The target is a bacterial cytoplasmic protein.

Target sequence: MAKIGENVSALIDKTVDFMASSQAFREYLNKTPPRNVVPTEIPQENAQLYLQRLAYYRQLYRPQQEEK

Starting antibody Fv, numbered sequentially along each chain: VH: EVQLVQSGAEVKKPGSSVKVSCKASGYTFTDYLINWVRQAPGQGLEWMGEIVIEKDRAFYAQKFQGRVTITADKSTSTAYMELSSLRSEDTAVYYCARRDVDEYGISGMDYWGQGTTVTVSS VL: DIQMTQSPSSLSASVGDRVTITCRISENIYKYLAWYQQKPGKAPKLLIYAADKLEDGVPSRFSGSGSGTDFTLTISSLQPEDFATYYCQHHVGHLATFGQGTKLEIK

The predicted pose of the binder on its target:
Amino acid sequence: MAKIGENVSALIDKTVDFMASSQAFREYLNKTPPRNVVPTEIPQENAQLYLQRLAYYRQLYRPQQEEK
Amino acid sequence: EVQLVQSGAEVKKPGSSVKVSCKASGYTFTDYLINWVRQAPGQGLEWMGEIVIEKDRAFYAQKFQGRVTITADKSTSTAYMELSSLRSEDTAVYYCARRDVDEYGISGMDYWGQGTTVTVSS
Amino acid sequence: DIQMTQSPSSLSASVGDRVTITCRISENIYKYLAWYQQKPGKAPKLLIYAADKLEDGVPSRFSGSGSGTDFTLTISSLQPEDFATYYCQHHVGHLATFGQGTKLEIK
């Protein structure tokens, strides 16, 4: 379990990161409206991580938006 | 009828700069991204960066950060890539390519320019 | 940064053969992967996007599969015009990386 769980968690973390990056970039391109809804593919234990990464990428693309 | 037409071949000396143009036609220029990719003789494809035309915002590969500038002129539907402090290793064919990103984040470089050969020689 | 490794780096095959080329990625990139064909002296041509979706105008003998870290391009029955170099590429957000290429030679 520990080795398997660690590998799955690492893959989920990277997938969470890519999903957050993709959402923020699509918002930046005006291809989708801004959304704070956590995708259902993301396990509940990773929901907060997704939102933190989403905020990170939103600032990366639009630094001034985060001040307000 | 989508076309990307690039400027002609260039021969440059080390330490100089080159600016390659890429004129787009057959589509709404501001709806897409333009990417720049180079290929040294006998080598693979190397991504240099892209510009989000509508936002006038460029992103660069770390290797080229500080040496490459990607710009666009919306009024002429033309993108530009300028590479400075040229070295012999910069001898390559430089391509522009259009990139689409859909609402789900799916993407590809679907149309490419014909390439511009830049030769850097002393 | 994301590392992309194609296998094999080159291969020879006969007309009519089934050919597979693989792309291994250092990070899980879901399905954000494309395949390109490049013939000598020509610009690359998009074949496959989203790991498994065929670009319009590309012959149906080409197919892609995989997700995560392991991806495959398959040519079901090799034709003489398929002699080329093939590249995988990821593009997530504003970043892109190409694999080193696989040169396909016809015997």
């Amino acid at each position: 379990m520990a080795k398997i769980g660690e590998n799955v968690s690492a893959l989920i973390d990277k997938t969470v990161d890519f999903m957050a990056s993709s959402q923020a970039f699509r918002e930046y391109l005006n291809k989708t409206p801004p959304r704070n809804v956590v995708p259902t593919e993301i396990p509940q234990e990773n929901a907060q991580l997704y939102l933190q990464r989403l905020a990170y990428y939103r600032q990366l693309y639009r630094p001034q938006q985060e001040e307000k | 009828e989508v076309q990307l037409v690039q400027s002609g071949a260039e021969v440059k000396k080390p330490g100089s700069s080159v600016k390659v143009s890429c004129k787009a036609s057959g589509y709404t220029f501001t709806d897409y991204l333009i990417n720049w990719v180079r290929q040294a003789p006998g080598q693979g494809l190397e991504w240099m960066g892209e510009i989000v035309i509508e936002k006038d915002r460029a992103f660069y590969a770390q290797k080229f950060q500080g040496r490459v500038t990607i710009t666009a002129d919306k009024s002429t539907s033309t993108a530009y890539m300028e590479l400075s402090s040229l070295r012999s290793e910069d001898t390559a064919v430089y391509y522009c390519a259009r990139r689409d990103v859909d609402e789900y984040g799916i993407s590809g470089m679907d149309y490419w320019g014909q390439g511009t050969t830049v030769t850097v020689s002393s | 940064d994301i590392q992309m490794t194609q296998s094999p780096s080159s291969l020879s095959a006969s007309v009519g053969d089934r050919v597979t080329i693989t792309c291994r990625i250092s990070e899980n990139i879901y399905k954000y992967l494309a395949w390109y064909q490049q013939k000598p002296g020509k610009a690359p041509k998009l074949l496959i996007y989203a790991a498994d979706k065929l670009e319009d105008g590309v012959p149906s003998r080409f197919s892609g599969s995989g997700s995560g870290t392991d991806f495959t391009l398959t040519i079901s029955s090799l034709q003489p015009e398929d002699f080329a170099t093939y590249y995988c590429q990821h593009h997530v957000g504003h970043l892109a990386t190409f694999g080193q290429g696989t040169k396909l030679e016809i015997k």

All structures and binding changes described here are computed, and none has been confirmed by experiment.

The first step combines VH Y104F with VL H94F, and this variant's engagement with the target likely fades. VL His94, in CDR-L3, rests against target Phe25 and Tyr61 and hydrogen-bonds to the latter. Phenylalanine keeps the packing but cannot make that bond. This is a plausible cause, although VH position 104, which only grazes the target, changes too.

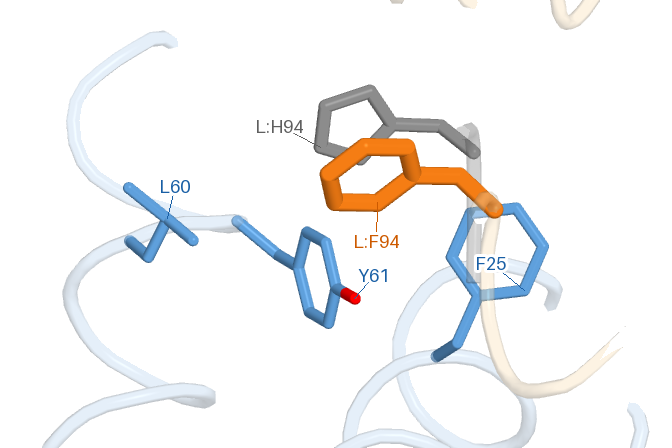
VL H94F near target Phe25, Leu60 and Tyr61, with the old side chain gray, the new one orange and target residues blue. Here and below, any dashes link polar atoms that lie close in one sampled model; the description keeps to bonds found in a majority of the models.

The next step places VH D102E and E103K in CDR-H3. On this prediction, they would make binding weaker. VH Asp102 lies near target Arg26 and Lys31, and the backbone of VH Glu103 hydrogen-bonds to Arg26. The variant yields no reliable pose, but a lysine in this positively charged neighborhood may be repelled.

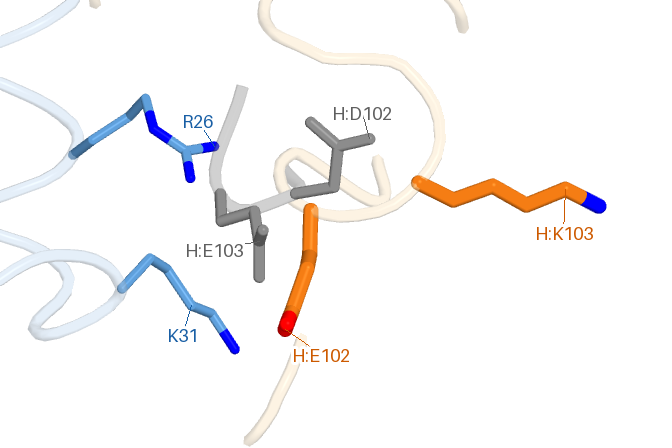
VH D102E and E103K with target Arg26 and Lys31.

VH Y104F and VL H94F now return with VL G93Y. Compared with the current lead, still the starting design, the variant is predicted to bind far more weakly, and its placement is uncertain. The pair alone was less damaging, which implicates the tyrosine. VL Gly93 sits close to target Ser21, Phe25 and Tyr61, where a large ring may not fit.

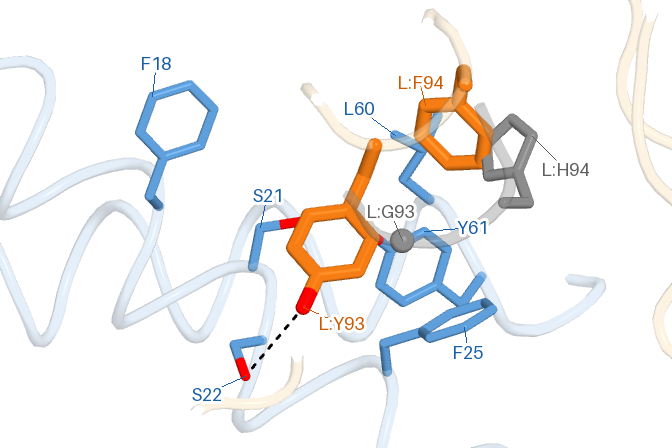
VL G93Y and H94F with target Phe18, Ser21, Ser22, Phe25 and Tyr61.

Following VH Y104S and VL Y32F, the antibody is expected to bind about as strongly as before. Without its hydroxyl, the CDR-L1 ring settles against target Ser22, to no evident benefit. Serine at VH 104 skims target Arg26 just as tyrosine did, suggesting that an aromatic ring is dispensable there. The lead is unchanged.

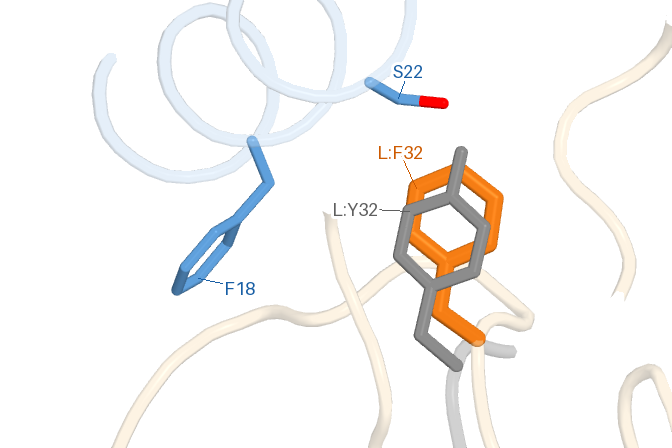
VL Y32F beside target Phe18 and Ser22.

For VH Y104D with VL V92I, the computed outcome is a wash. The aspartate forms no salt bridge with nearby target Arg26, and the longer isoleucine leans on target Phe18 as valine did. Neither is kept at this step.

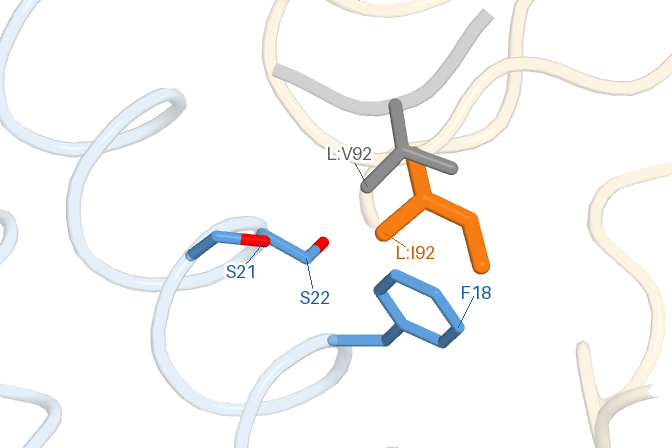
VL V92I with target Phe18, Ser21 and Ser22.

Introduced together, VH L33R, E54D and R99Y give a predicted affinity that is severely compromised, with no dependable pose. In the current lead, VH Leu33 of CDR-H1 nestles against target Phe25 and Leu29, while VH Glu54 and Arg99 make only glancing contact. Putting a charge on that hydrophobic patch is the likeliest problem, though the three effects cannot be separated.

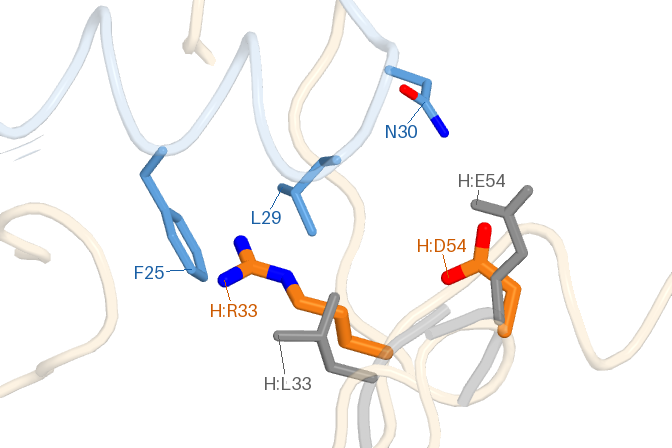
VH L33R and E54D with target Phe25, Leu29 and Asn30.

With VH Y104D and VL Y30F, engagement with the target likely intensifies. VL Tyr30 in CDR-L1 had no persistent contact, whereas phenylalanine lies against target Thr15, Phe18, Met19 and Glu41. A ring without a hydroxyl may be easier to bury on this largely nonpolar helix face. VH Asp104 remains marginal, so the contacts point to VL Phe30, though it is not tested alone. Both substitutions enter the current lead.

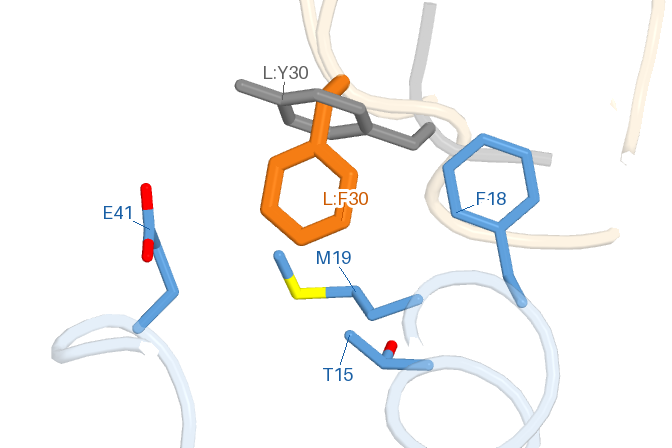
VL Y30F with target Thr15, Phe18, Met19 and Glu41.

The following step pairs VH D100Y with VL G93T, which would make modelled binding stronger. Threonine packs against target Ser21, which glycine only brushed, and VL Ile29 engages Phe18. A small side chain seems to fill space where tyrosine was too bulky. Meanwhile, VH 100 gives up its salt bridge to target Lys31 without a lasting replacement, and VH Leu33 and Val52 slip off Phe25. The design evidently tolerates those losses, and both substitutions are carried forward.

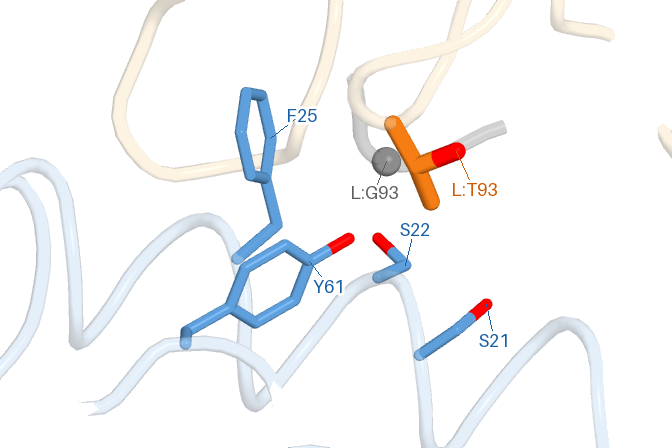
VL G93T with target Ser21, Ser22, Phe25 and Tyr61.

Next come VH V52L and VL T93W. Against the current lead, this variant is predicted to bind much more weakly, and no convincing pose emerges. Both substitutions enlarge residues already touching the target: VH Val52 at Leu29 and VL Thr93 at Ser21. Tryptophan echoes the earlier tyrosine result and suggests crowding at VL 93, though the leucine may contribute.

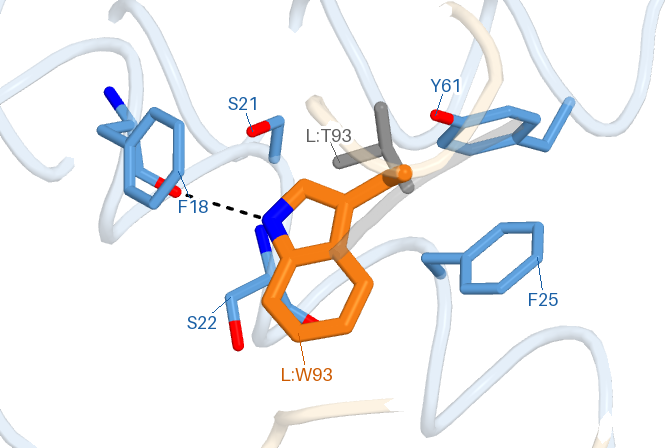
VL T93W with target Phe18, Ser21, Ser22, Phe25 and Tyr61.

After VH I53P, VH G108A and VL V92I, computed binding is about as strong as before. Neither VH position holds a contact with the target, before or after. VL Ile92 and Ile29 lose their hold on target Phe18, and CDR-H2 loosens at Tyr28 and Leu60, while VL Thr93 gains packing on Phe25 and a hydrogen bond to Tyr61. These shifts may cancel, and the current lead stays.

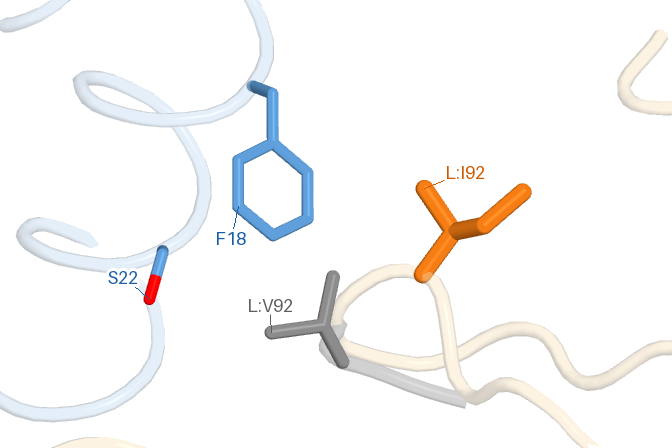
VL V92I near target Phe18 and Ser22.

For VH G108A and VL V92I without the proline, the predicted outcome is again essentially even. Here isoleucine preserves valine's contact with target Phe18, but VL Ile29 leaves that ring and VH Leu33 leaves target Leu29. The pair offers no clear advantage and is set aside.

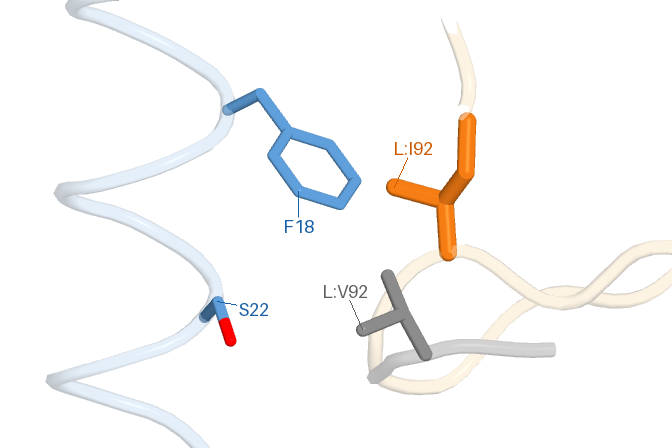
VL V92I alongside target Phe18 and Ser22.

VH G105F and VL I29L give a modelled affinity that is sharply reduced. Leucine still touches target Phe18, but VL Phe30 and His90 no longer do, and VH Lys55 loses its hydrogen bond to the backbone of target Tyr28. The new CDR-H3 phenylalanine merely skirts Arg26. Altered branching in CDR-L1 or the loss of a flexible glycine could each have disturbed the fit.

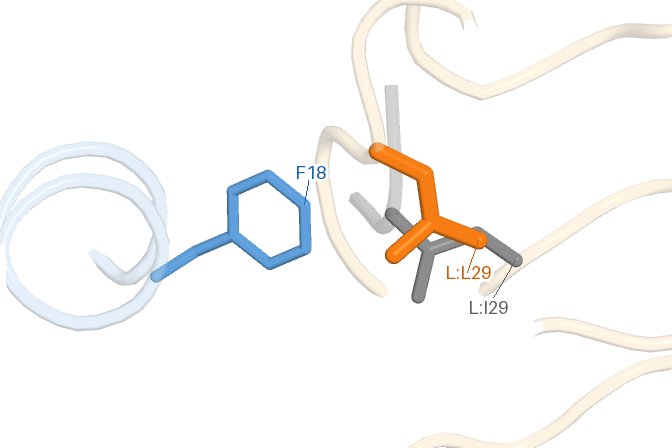
VL I29L beside target Phe18.

With VH E50L and F59V, both in CDR-H2, engagement likely fades by a wide margin. VH Phe59 packs against target Tyr28 and Tyr61, and valine appears too short to reach either. Leucine at VH 50 gains nothing over the glutamate's faint contact with Phe25. VH Arg57 also trades its hydrogen bond to the backbone of target Leu60 for packing on Pro63. The missing aromatic ring is the most direct explanation, though it is not isolated.

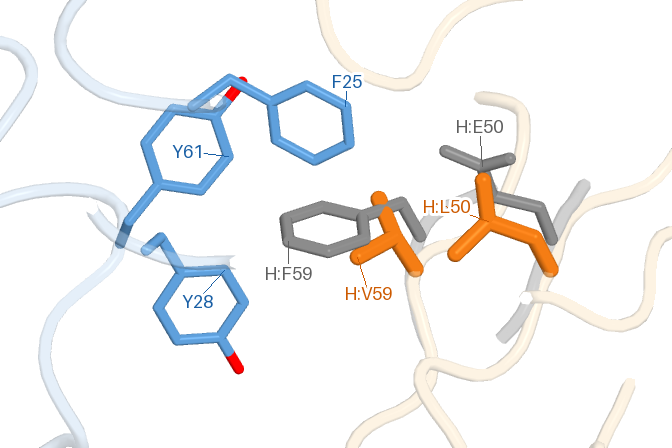
VH F59V and E50L with target Phe25, Tyr28 and Tyr61.

Another step joins VL H91Q to VH G108A and VL V92I. On this prediction, binding would be stronger. VL Ile92 now reaches target Ser22 as well as Phe18. Because the other two substitutions were neutral together, H91Q makes the difference in this background. Neither histidine nor glutamine at VL 91 holds a target contact, so the effect may be indirect, perhaps through the shape of CDR-L3. All three join the current lead.

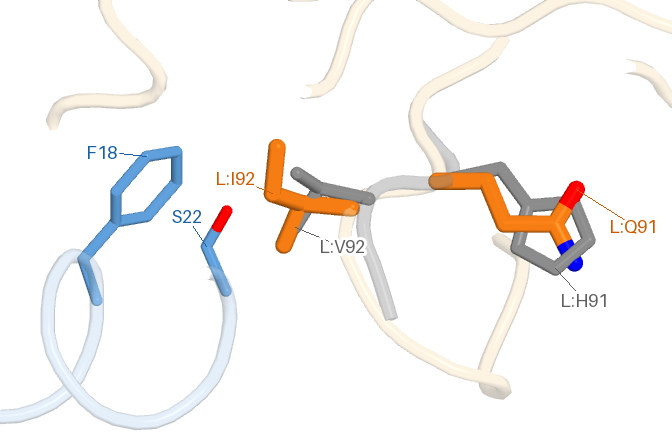
VL V92I and H91Q with target Phe18 and Ser22.

For VH L33D with VL N28H, the variant is expected to bind far more weakly than the current lead. Aspartate only grazes target Phe25 and Leu29, where leucine packed against Leu29, and VH Lys55 again loses its bond to the Tyr28 backbone. VL 28 stays at the fringe of Phe18. Both charges tried at VH 33 accompany large losses, suggesting that this position needs a nonpolar residue.

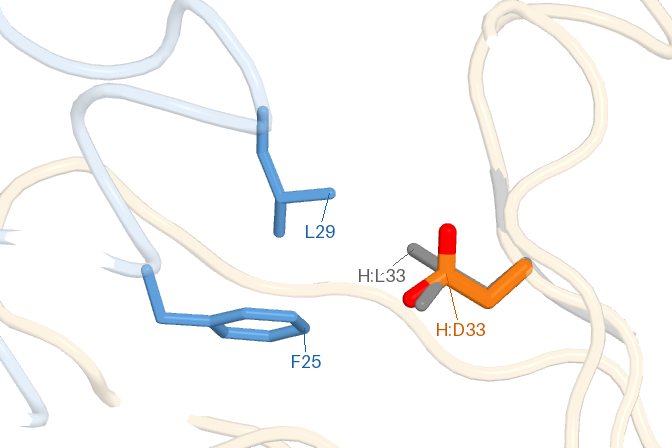
VH L33D with target Phe25 and Leu29.

The best design overall carries VH D100Y, Y104D and G108A with VL Y30F, H91Q, V92I and G93T. It is predicted to bind far better than the start, although its modelled interface is only moderately certain.

Final sequence: VH: EVQLVQSGAEVKKPGSSVKVSCKASGYTFTDYLINWVRQAPGQGLEWMGEIVIEKDRAFYAQKFQGRVTITADKSTSTAYMELSSLRSEDTAVYYCARRYVDEDGISAMDYWGQGTTVTVSS VL: DIQMTQSPSSLSASVGDRVTITCRISENIFKYLAWYQQKPGKAPKLLIYAADKLEDGVPSRFSGSGSGTDFTLTISSLQPEDFATYYCQHQITHLATFGQGTKLEIK

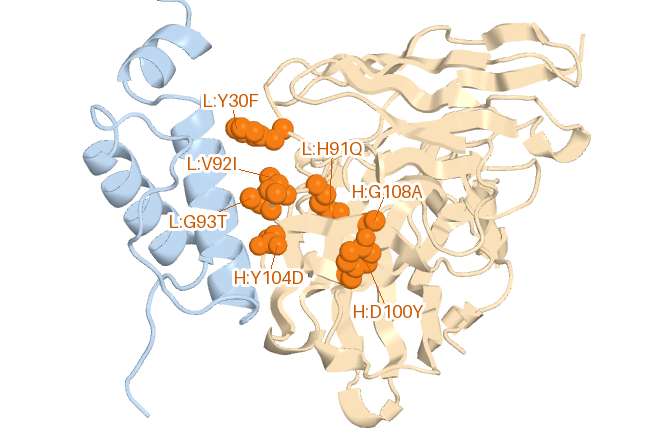
The final complex, with the target pale blue, the binder pale orange and side chains that differ from the start as orange spheres.

The predictions favor close, mostly nonpolar coverage of the target's helices. Target Phe18 is surrounded by VL Ile29, Phe30, Tyr32, His90 and Ile92, with the phenylalanine extending to Met19. Near target Ser21, VL 93 suits a small residue such as threonine, with glutamine preferred at nearby VL 91. Target Leu29 calls for aliphatic partners at VH 33, 52 and 101, and target Tyr28 and Tyr61 for an aromatic ring at VH 59. Hydrogen bonds from VL His94 to Tyr61 and from VH Lys55 and Arg57 to Tyr28 appear worth preserving, while VH 104 is permissive. The models argue against charge at VH 33, large rings at VL 93, shrinking VH Phe59 and, more tentatively, positive charge near target Arg26 and Lys31.